Researcher: The target is a NADAR domain-containing protein from Bacillota: MNTPEHIQKILEDNRRKLLALNPEDRFIRFYETDKPYGCFSNFAKYPIVLKSKAWATTEHYFQAQKFAGTEHEEEVRLAGTPMETARLGRDRSKPLRSDWEECKVEVMREALMAKVEQHPAIKSILLSTGDCTLVEHTANDAYWGDGGNGQGGNMLGKLLMEIRNGLDEYVPEFLLPQWIVYPEIEPFSIGWRMGYGEDYLMHLWEWREQQSPEALKEYDAYFTPPEEWAEAERIQEEYRTKNKDQD

The starting minibinder is: MSAEEKLEYQVEILKEILEKYKDRIPEDIREDLVETFENMVEAAKKGDIDALGSLAIRFFKDLKKLDEEVRLELMDFAIKFVDAVKEYARSQ

This is the structural model for those sequences.
């Protein structure tokens, strides 16, 4: 899909505006799959193809490689959820490959490269972060994440930034959802009815009108609304339903 | 009234609402609300969509500090204000 020139310009301008809104704190802290930049989480449901097989998430691939070449690899690959695949990967009743500590960073790099290359929306989101520092923000992991206090290794964020820097071409392919571009405008704000927030929504609607129903279905699956946006939509829908009978 | 006069008159309507609720809205917030909407009128006249966006955020931050009844009244006002801005824009 080719993005029209005026939409490409809007994507570039919105990236610049994102940077201007947080110029002193160029940190993007991500963790939950349903929050802004949650698509960077290994738990986010973006299937990848590696080793001629499908993997439901990068987490499935990463955990399965702990048992590469054994019957346990396939068991971990087929786990029903990323949570279950992580549990199986921690099970030490099964033999961990002897070189795991030596290869785990390359295994993660391979998974993240596949995710970025095979999902144009994620590539566009990653490029849109410019030179911001990406941080997996969680108390649950001090090697891949920041340990919750910012003192962890943040290896996931470092690999994502390395991949971002190695991309040869920036090609904006999608207009980003409004909650990513303008997180400062609350869902109920009149800032969506006038000003630069409304201006963005008008262009987003114009772009969506140009997409096939299949493309929109995939787009909407990639960009699940954050909880405050989903709640705002439920409240607005309830209000519209109650007020139908006023006329 | 012209579209411009209707837009400018919205600030007087706001002041009446703020007077009605003056015991429930701190003075500094009432002053900030008037300033915010006066600046919105000027931004609308200039077609300054960046200023309108920033001022909408400023309004919402004030609104969040107020009780529910006052918030609903001010949101009803704000929706009508947006209509006046758009009527003005069409008249240009």
């Amino acid at each position: 899909m080719n993005t029209p020139e005026h939409i490409q310009k809007i994507l570039e301008d919105n990236r610049r505006k994102l940077l201007a809104l947080n110029p002193e704190d160029r940190f993007i802290r991500f963790y939950e799959t349903d929050k802004p930049y949650g698509c960077f989480s290994n738990f986010a449901k973006y299937p990848i193809v590696l080793k001629s097989k499908a993997w439901a998430t990068t987490e499935h691939y990463f955990q399965a490689q702990k048992f590469a070449g054994t019957e346990h690899e396939e068991e971990v690959r087929l786990a029903g959820t990323p949570m279950e695949t992580a549990r199986l990967g921690r099970d030490r009743s099964k033999p961990l490959r002897s070189d795991w500590e030596e290869c785990k960073v390359e295994v993660m790099r391979e998974a993240l490269m596949a995710k970025v290359e095979q999902h144009p929306a994620i590539k566009s989101i990653l490029l849109s972060t410019g030179d911001c520092t990406l941080v997996e923000h969680t108390a649950n992991d001090a090697y891949w994440g920041d340990g919750g206090n910012g003192q962890g290794g943040n290896m996931l964020g470092k690999l994502l930034m390395e991949i971002r820097n190695g991309l040869d071409e920036y090609v904006p392919e999608f207009l980003l959802p409004q909650w990513i571009v303008y997180p400062e405008i609350e869902p109920f704000s009149i800032g969506w009815r006038m000003g630069y927030g409304e201006d963005y929504l008008m262009h987003l609607w114009e772009w969506r009108e140009q997409q096939s129903p299949e493309a929109l279905k995939e787009y909407d699956a990639y960009f699940t609304p954050p909880e405050e946006w989903a709640e705002a939509e439920r409240i607005q829908e309830e209000y519209r339903t109650k007020n139908k009978d006023q006329d | 009234m012209s579209a411009e006069e209707k837009l400018e008159y919205q600030v007087e309507i706001l002041k009446e609402i703020l007077e009605k609720y003056k015991d429930r809205i701190p003075e500094d917030i009432r002053e900030d609300l008037v300033e915010t909407f006066e600046n919105m009128v000027e931004a609308a006249k200039k077609g300054d969509i960046d200023a309108l966006g920033s001022l909408a955020i400023r309004f919402f931050k004030d609104l969040k500090k107020l009780d529910e009844e006052v918030r609903l009244e001010l949101m009803d006002f704000a929706i009508k204000f947006v209509d006046a801005v758009k009527e003005y824009a069409r008249s240009q």

Modeller: All structures and outcomes here are computed predictions, with no binding measurements behind them.

Researcher: What happens with lysine in place of Ile49 and leucine in place of Ile79 on the binder?

Modeller: The pair is predicted to be advantageous and becomes the incumbent, the design that later changes build on. Lys49, in helix 3, keeps the contacts with target Gly195 and Asp199 and the backbone hydrogen bond to Tyr196, and adds a salt bridge to Asp199. Leu79, in helix 4, rests against target Arg193 as isoleucine does. The charge pairing may help, but neither change is tested alone.

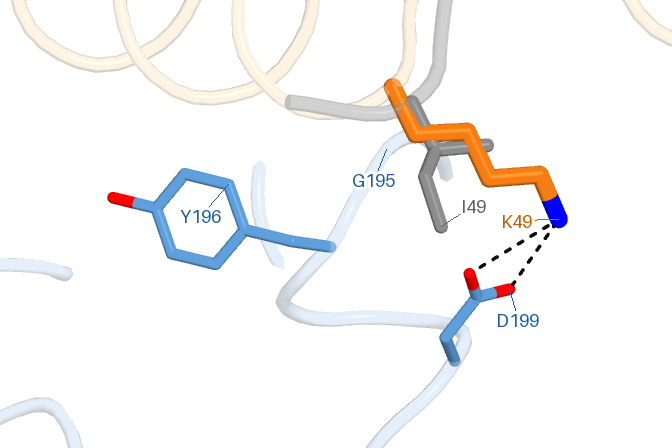
Lysine in place of Ile49 beside target Gly195, Tyr196 and Asp199, with the old side chain gray, the new one orange and target residues blue. In every panel, a dashed line is a polar contact in that particular model; only those that persist from model to model count as bonds in the text.

Researcher: What about histidine in place of both Ala56 and Phe60?

Modeller: That is predicted to be severely damaging. In the incumbent, these helix 3 residues meet the target closely, Ala56 at Ile190 and Phe60 along Glu186, Phe188 and Ser189. The mutant cannot be placed reliably, so crowding by a ring at position 56 is only a guess.

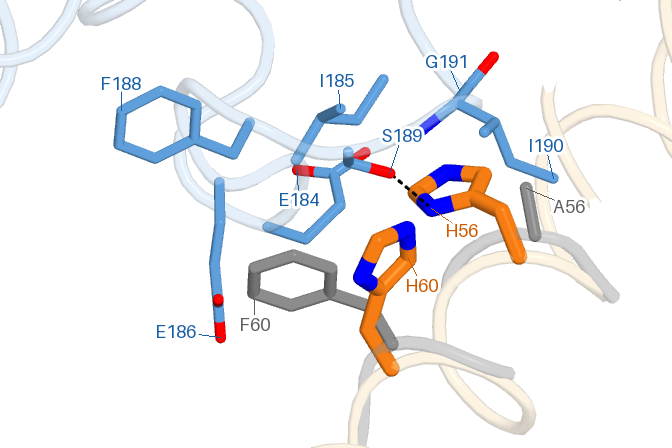
Histidine in place of Ala56 and Phe60, with nearby target residues including Glu186, Phe188, Ser189 and Ile190.

Researcher: And threonine in place of Lys49, with leucine in place of Ala78?

Modeller: This mutant is predicted to be strongly damaging. Thr49 keeps the backbone bond but loses target Asp199. Leu78 still touches target Ile190, yet binder Leu79 and Lys86 lose their contacts with target Arg193, suggesting that the extra bulk displaces helix 4.

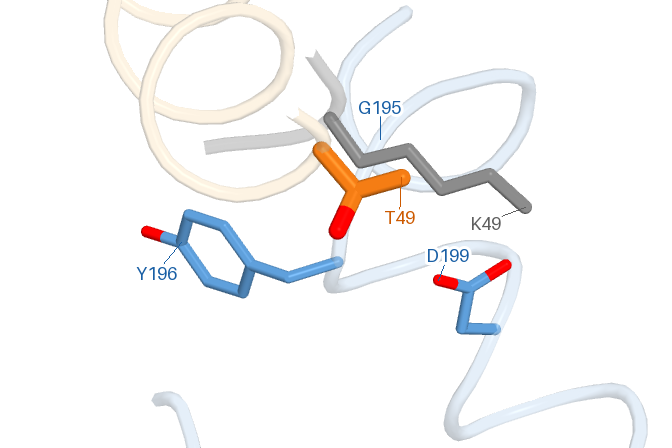
Threonine in place of Lys49, near target Gly195, Tyr196 and Asp199.

Researcher: Suppose leucine in place of Ala78 comes with leucine in place of Met40.

Modeller: This too is predicted to be very damaging. Met40, in helix 2, lies against target Met194, which Leu40 hardly reaches, and binder Leu52 loses that contact too. Binder Lys86 again gives up its bond to target Arg193, which casts suspicion on the shared Leu78.

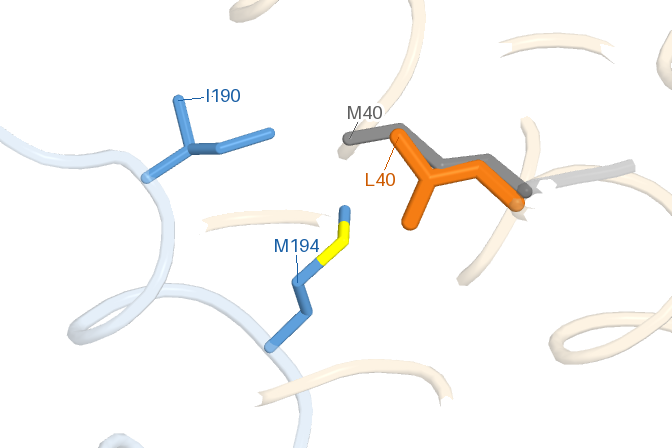
Leucine in place of Met40, with target Ile190 and Met194.

Researcher: How does leucine in place of Phe59 fare, together with methionine in place of Lys86?

Modeller: It is predicted to be damaging. Leu59 preserves the contact with target Ile190. Lys86, however, hydrogen-bonds to the backbone of target Arg193 and pairs with Glu198, and methionine does neither. That loss seems the likelier cause.

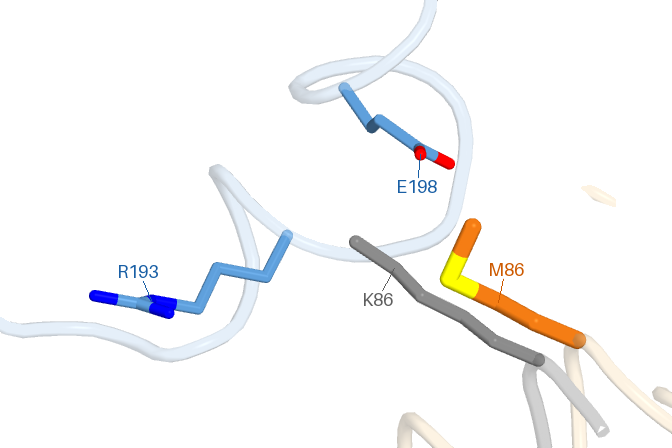
Methionine in place of Lys86, with target Arg193 and Glu198.

Researcher: What of isoleucine in place of Val82 and alanine in place of Lys86?

Modeller: The predicted effect is damaging. Ile82 meets the same target residues as valine, namely Ile190, Arg193 and Met194, while the short Ala86 has no lasting contact. Again the evidence points toward the missing polar bonds at position 86.

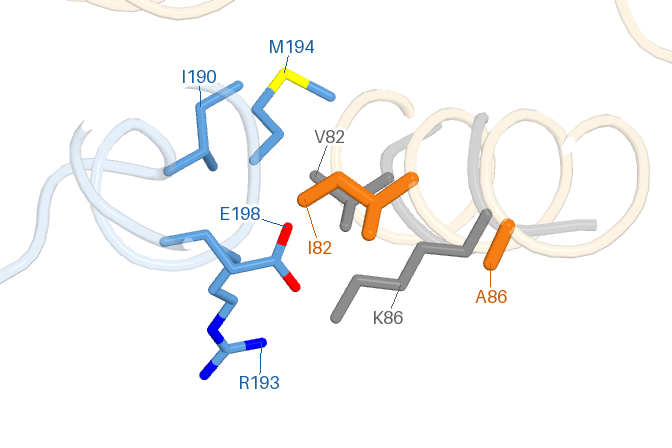
Isoleucine in place of Val82 and alanine in place of Lys86, with target Ile190, Arg193, Met194 and Glu198.

Researcher: And leucine in place of Lys49, plus serine in place of Ala56?

Modeller: These are predicted to be tolerated, with no real difference, so the incumbent stays. Serine is small and still sits against target Ile190. Leu49 gives up the salt bridge but retains contact with target Gly195 and Asp199 and the backbone bond to Tyr196, so a positive charge here appears dispensable.

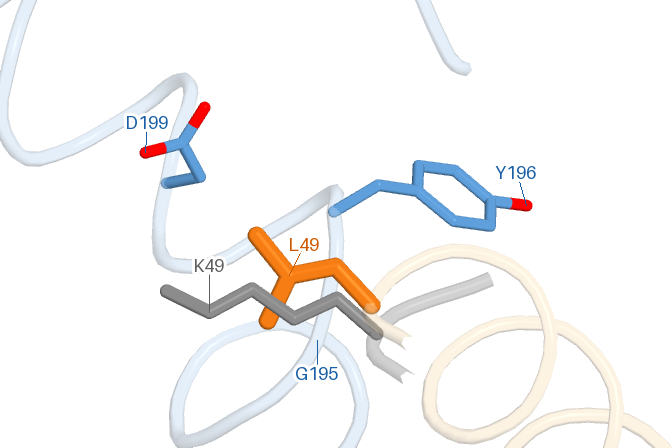
Leucine in place of Lys49, beside target Gly195, Tyr196 and Asp199.

Researcher: What comes of leucine in place of Gly53 and serine in place of Phe60?

Modeller: The mutant is predicted to be tolerated, roughly level with the incumbent, and is not kept. Where Gly53 only grazes the target, Leu53 reaches its Tyr182 and Ile185. Ser60 trades the ring's broad contact for a hydrogen bond to target Glu186. Meanwhile binder Lys49 loses its backbone bond and Lys64 its salt bridge to target Glu186, so gains and losses may cancel.

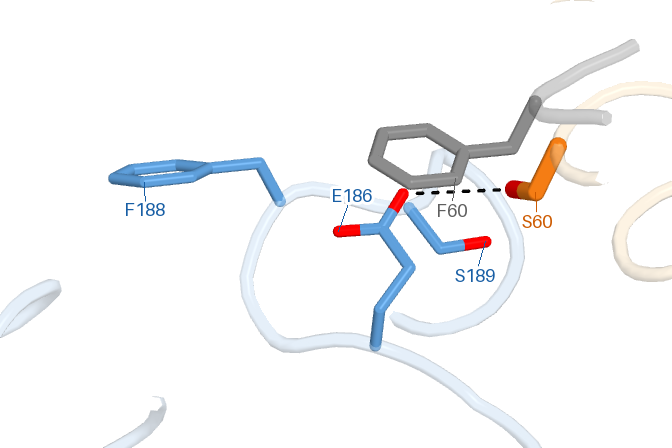
Serine in place of Phe60, near target Glu186, Phe188 and Ser189.

Researcher: Take glutamine in place of Ser54 and histidine in place of Lys86.

Modeller: Predicted to be advantageous, this mutant becomes the incumbent. Gln54, like serine, only brushes target Tyr196. His86 keeps the bond to the backbone of target Arg193 and replaces the Glu198 salt bridge with a hydrogen bond. Histidine seems able to serve both partners, though the contacts do not explain the gain.

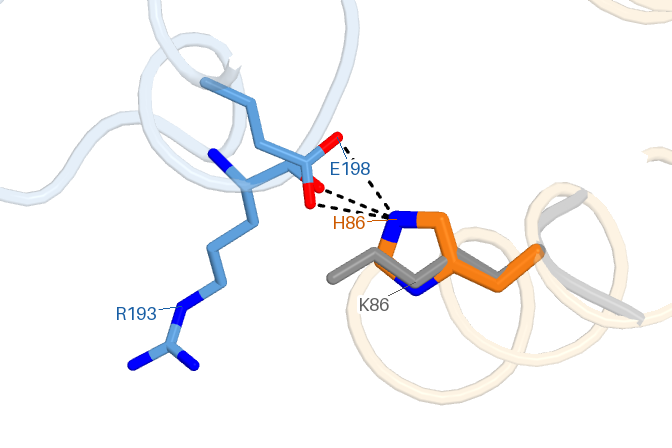
Histidine in place of Lys86 near target Arg193 and Glu198, with the old binder laid onto the new pose.

Researcher: How about valine in place of Leu52 and leucine in place of Gln54?

Modeller: Together they are predicted to be damaging. Val52 keeps the contact with target Met194 and adds Gly195, while position 54 stays at the fringe of target Tyr196. No lost contact accounts for this, although valine's weaker preference for helices could matter.

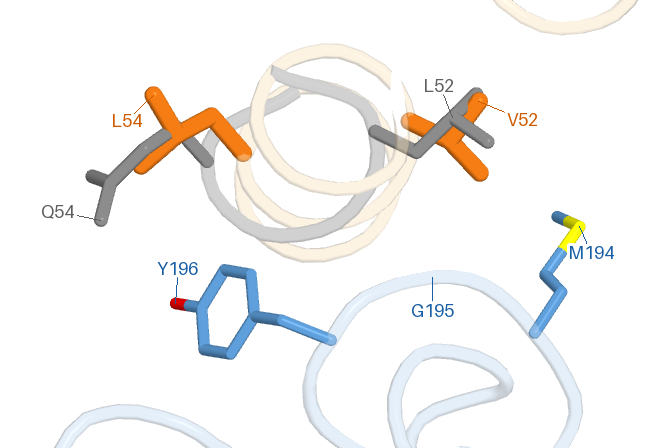
Valine in place of Leu52 and leucine in place of Gln54, with target Met194, Gly195 and Tyr196.

Researcher: And alanine in place of Lys49, with tyrosine in place of Leu52?

Modeller: That combination is predicted to be severely damaging. No trustworthy arrangement of the complex emerges. Alanine cannot make lysine's salt bridge to target Asp199, and tyrosine may be too large for leucine's spot against target Met194, but this is inference.

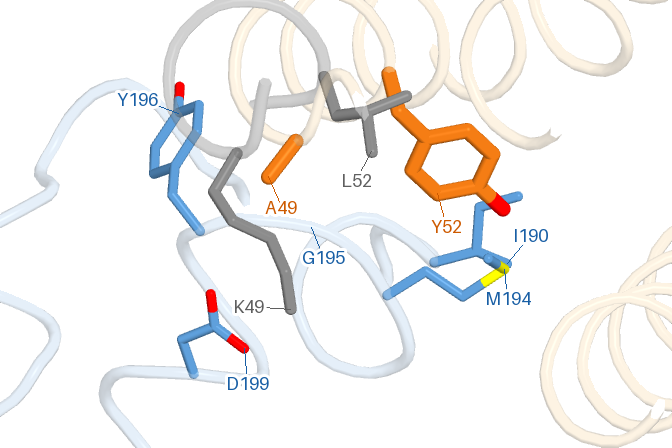
Alanine in place of Lys49 and tyrosine in place of Leu52, with target Ile190, Met194, Gly195, Tyr196 and Asp199.

Researcher: What do valine in place of Ile57 and glutamine in place of Glu68 do?

Modeller: They are predicted to be tolerated but neutral, leaving the incumbent in place. Val57 is one carbon smaller and still covers target Glu184 and Ile185. Position 68 has no consistent contact with the target in either form.

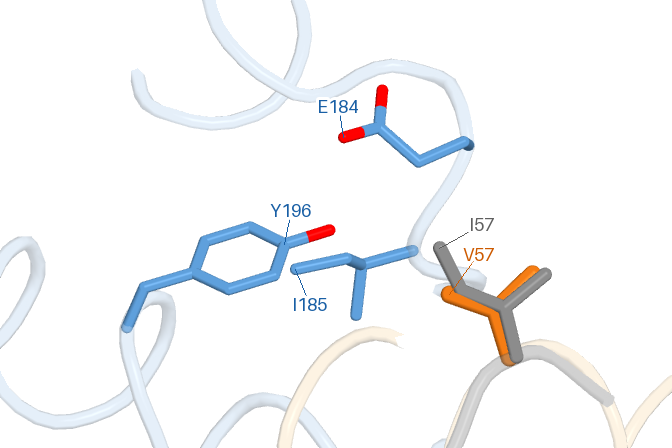
Valine in place of Ile57, with target Glu184, Ile185 and Tyr196.

Researcher: What follows from tyrosine in place of Ala78 and isoleucine in place of Val82?

Modeller: They are predicted to be severely damaging. Both original residues face target Ile190 from helix 4, and the mutant's placement is too uncertain to read new contacts. Since Ile82 keeps all of valine's contacts in an earlier mutant, the large ring at position 78 is the likelier culprit.

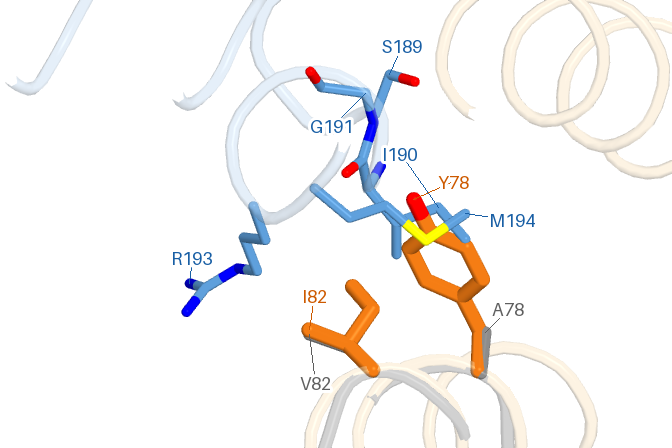
Isoleucine in place of Val82 and tyrosine in place of Ala78 near target Ile190, Arg193 and Met194, with the mutant laid onto the earlier design's pose.

Researcher: Consider leucine in place of Asp50 and isoleucine in place of Val85.

Modeller: The prediction is that they are tolerated without benefit, so neither is carried forward. Position 50 exchanges a salt bridge with target Lys17 for nonpolar contact with Tyr196, perhaps an even trade. Position 85 only skims target Met194 either way.

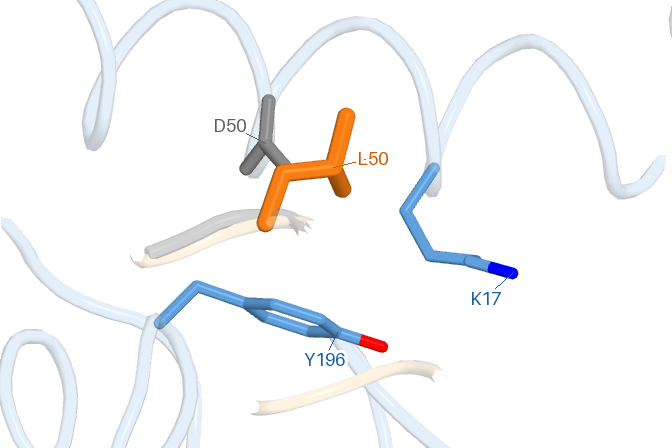
Leucine in place of Asp50, with target Lys17 and Tyr196.

Researcher: And valine in place of Leu18, with aspartate in place of Phe60?

Modeller: This pair is predicted to be advantageous, and both changes join the incumbent. Asp60 gives up the ring's contacts with target Glu186 and Phe188, but stays against Ser189 and now hydrogen-bonds to it. Binder Ile57 loses touch with target Ile185. A short hydrogen-bond acceptor may suit this stretch of target loop. Position 18, in helix 1, has no lasting target contact, though an indirect contribution cannot be excluded.

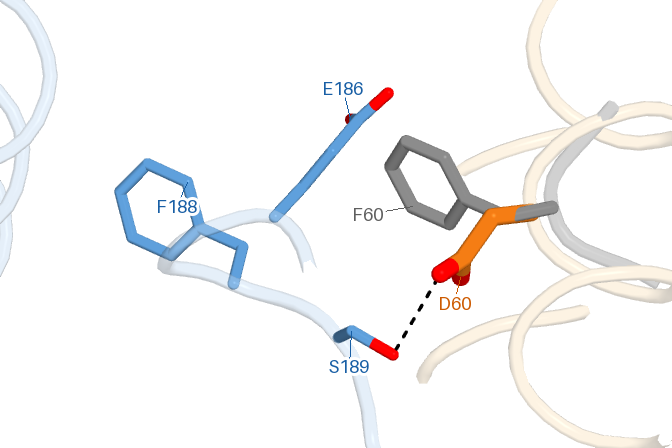
Aspartate in place of Phe60, near target Glu186, Phe188 and Ser189.

Researcher: What about phenylalanine in place of Leu52 and methionine in place of Ala78?

Modeller: The mutant is predicted to be highly damaging. Phe52 keeps target Met194 and swaps Gly195 for Ile190, which Met78 also touches. But binder Ala56 and Phe59 come away from target Ile190, and binder Met40 from target Met194. The two larger side chains seem to crowd out their neighbors.

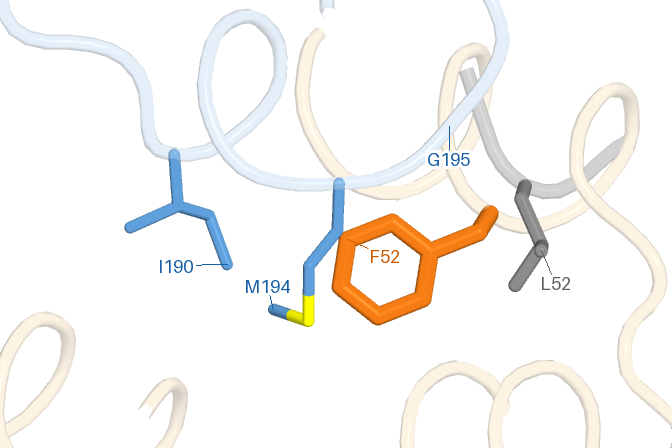
Phenylalanine in place of Leu52, with target Ile190, Met194 and Gly195.

Researcher: How does glutamate in place of both Asp60 and His86 fare?

Modeller: It is predicted to be damaging. The longer Glu60 lies against target Glu186 and loses the bond to Ser189. Glu86 forfeits both of histidine's hydrogen bonds and puts a negative charge near target Glu198, where repulsion is likely. A new salt bridge from binder Asp83 to target Arg193 apparently does not compensate.

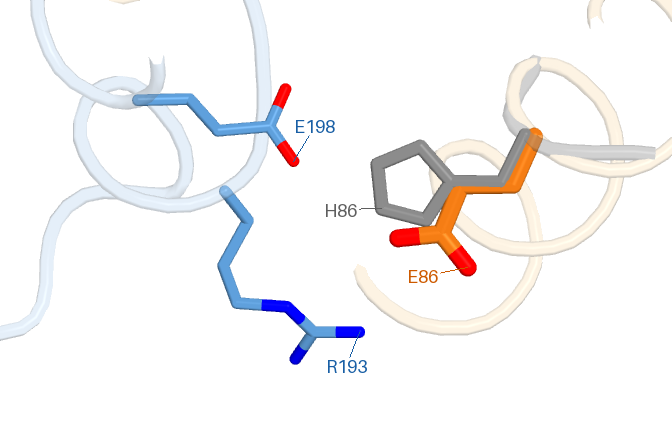
Glutamate in place of His86, with target Arg193 and Glu198.

Researcher: And tryptophan in place of Lys49, with arginine in place of His86?

Modeller: These are predicted to be strongly damaging. Arg86 bonds to the backbone of target Arg193 and pairs with Glu198, much as lysine does. Trp49 keeps only target Gly195, losing both the Tyr196 backbone bond and the Asp199 salt bridge, so the bulky ring is the more plausible cause.

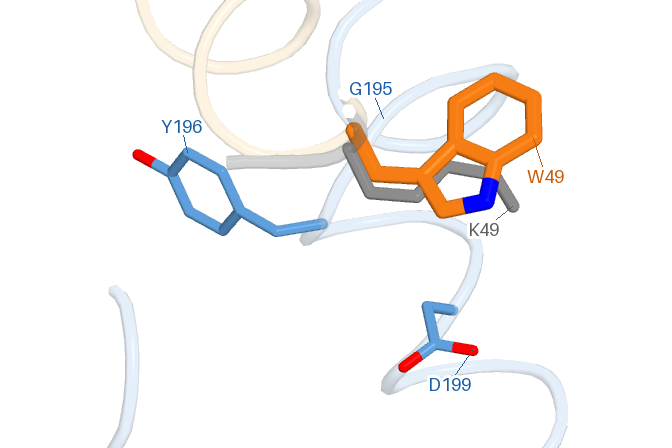
Tryptophan in place of Lys49, near target Gly195, Tyr196 and Asp199.

Researcher: Which design ranks highest overall?

Modeller: The incumbent carrying Val18, Lys49, Gln54, Asp60, Leu79 and His86. It is predicted to be far better than the start, and its interface is modelled with confidence. Its sequence is: MSAEEKLEYQVEILKEIVEKYKDRIPEDIREDLVETFENMVEAAKKGDKDALGQLAIRFDKDLKKLDEEVRLELMDFALKFVDAVHEYARSQ

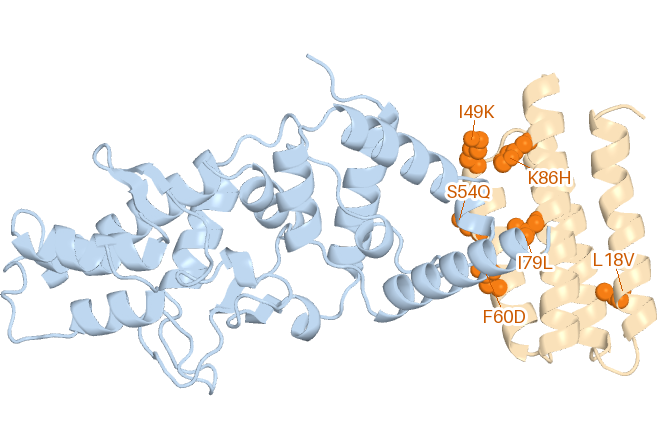
The whole final complex, with the target pale blue, the binder pale orange and the side chains that differ from the start as orange spheres.

Researcher: So what does this target want from a binder?

Modeller: The predictions favor a snug, mostly nonpolar surface around target Ile190 and Met194, supplied by binder Met40, Leu52, Ala56, Phe59, Ala78 and Val82. Positions 56 and 78 appear to need small side chains: serine is tolerated at 56, while every mutant that enlarges Ala78 fares much worse. Leucine is preferred at 52 over valine or an aromatic ring.

Around that core they favor polar bonds. Position 49 does best with lysine or leucine, touching target Asp199 while keeping the backbone bond to Tyr196. Position 60 suits aspartate, bonded to target Ser189, with binder Lys64 pairing with target Glu186 nearby. Position 86 suits a hydrogen-bond donor such as histidine, reaching target Arg193 and Glu198. The predictions disfavor nonpolar or acidic residues at 86, tryptophan at 49 and extra bulk in the core. Because all the changes come in pairs, these preferences remain inferences.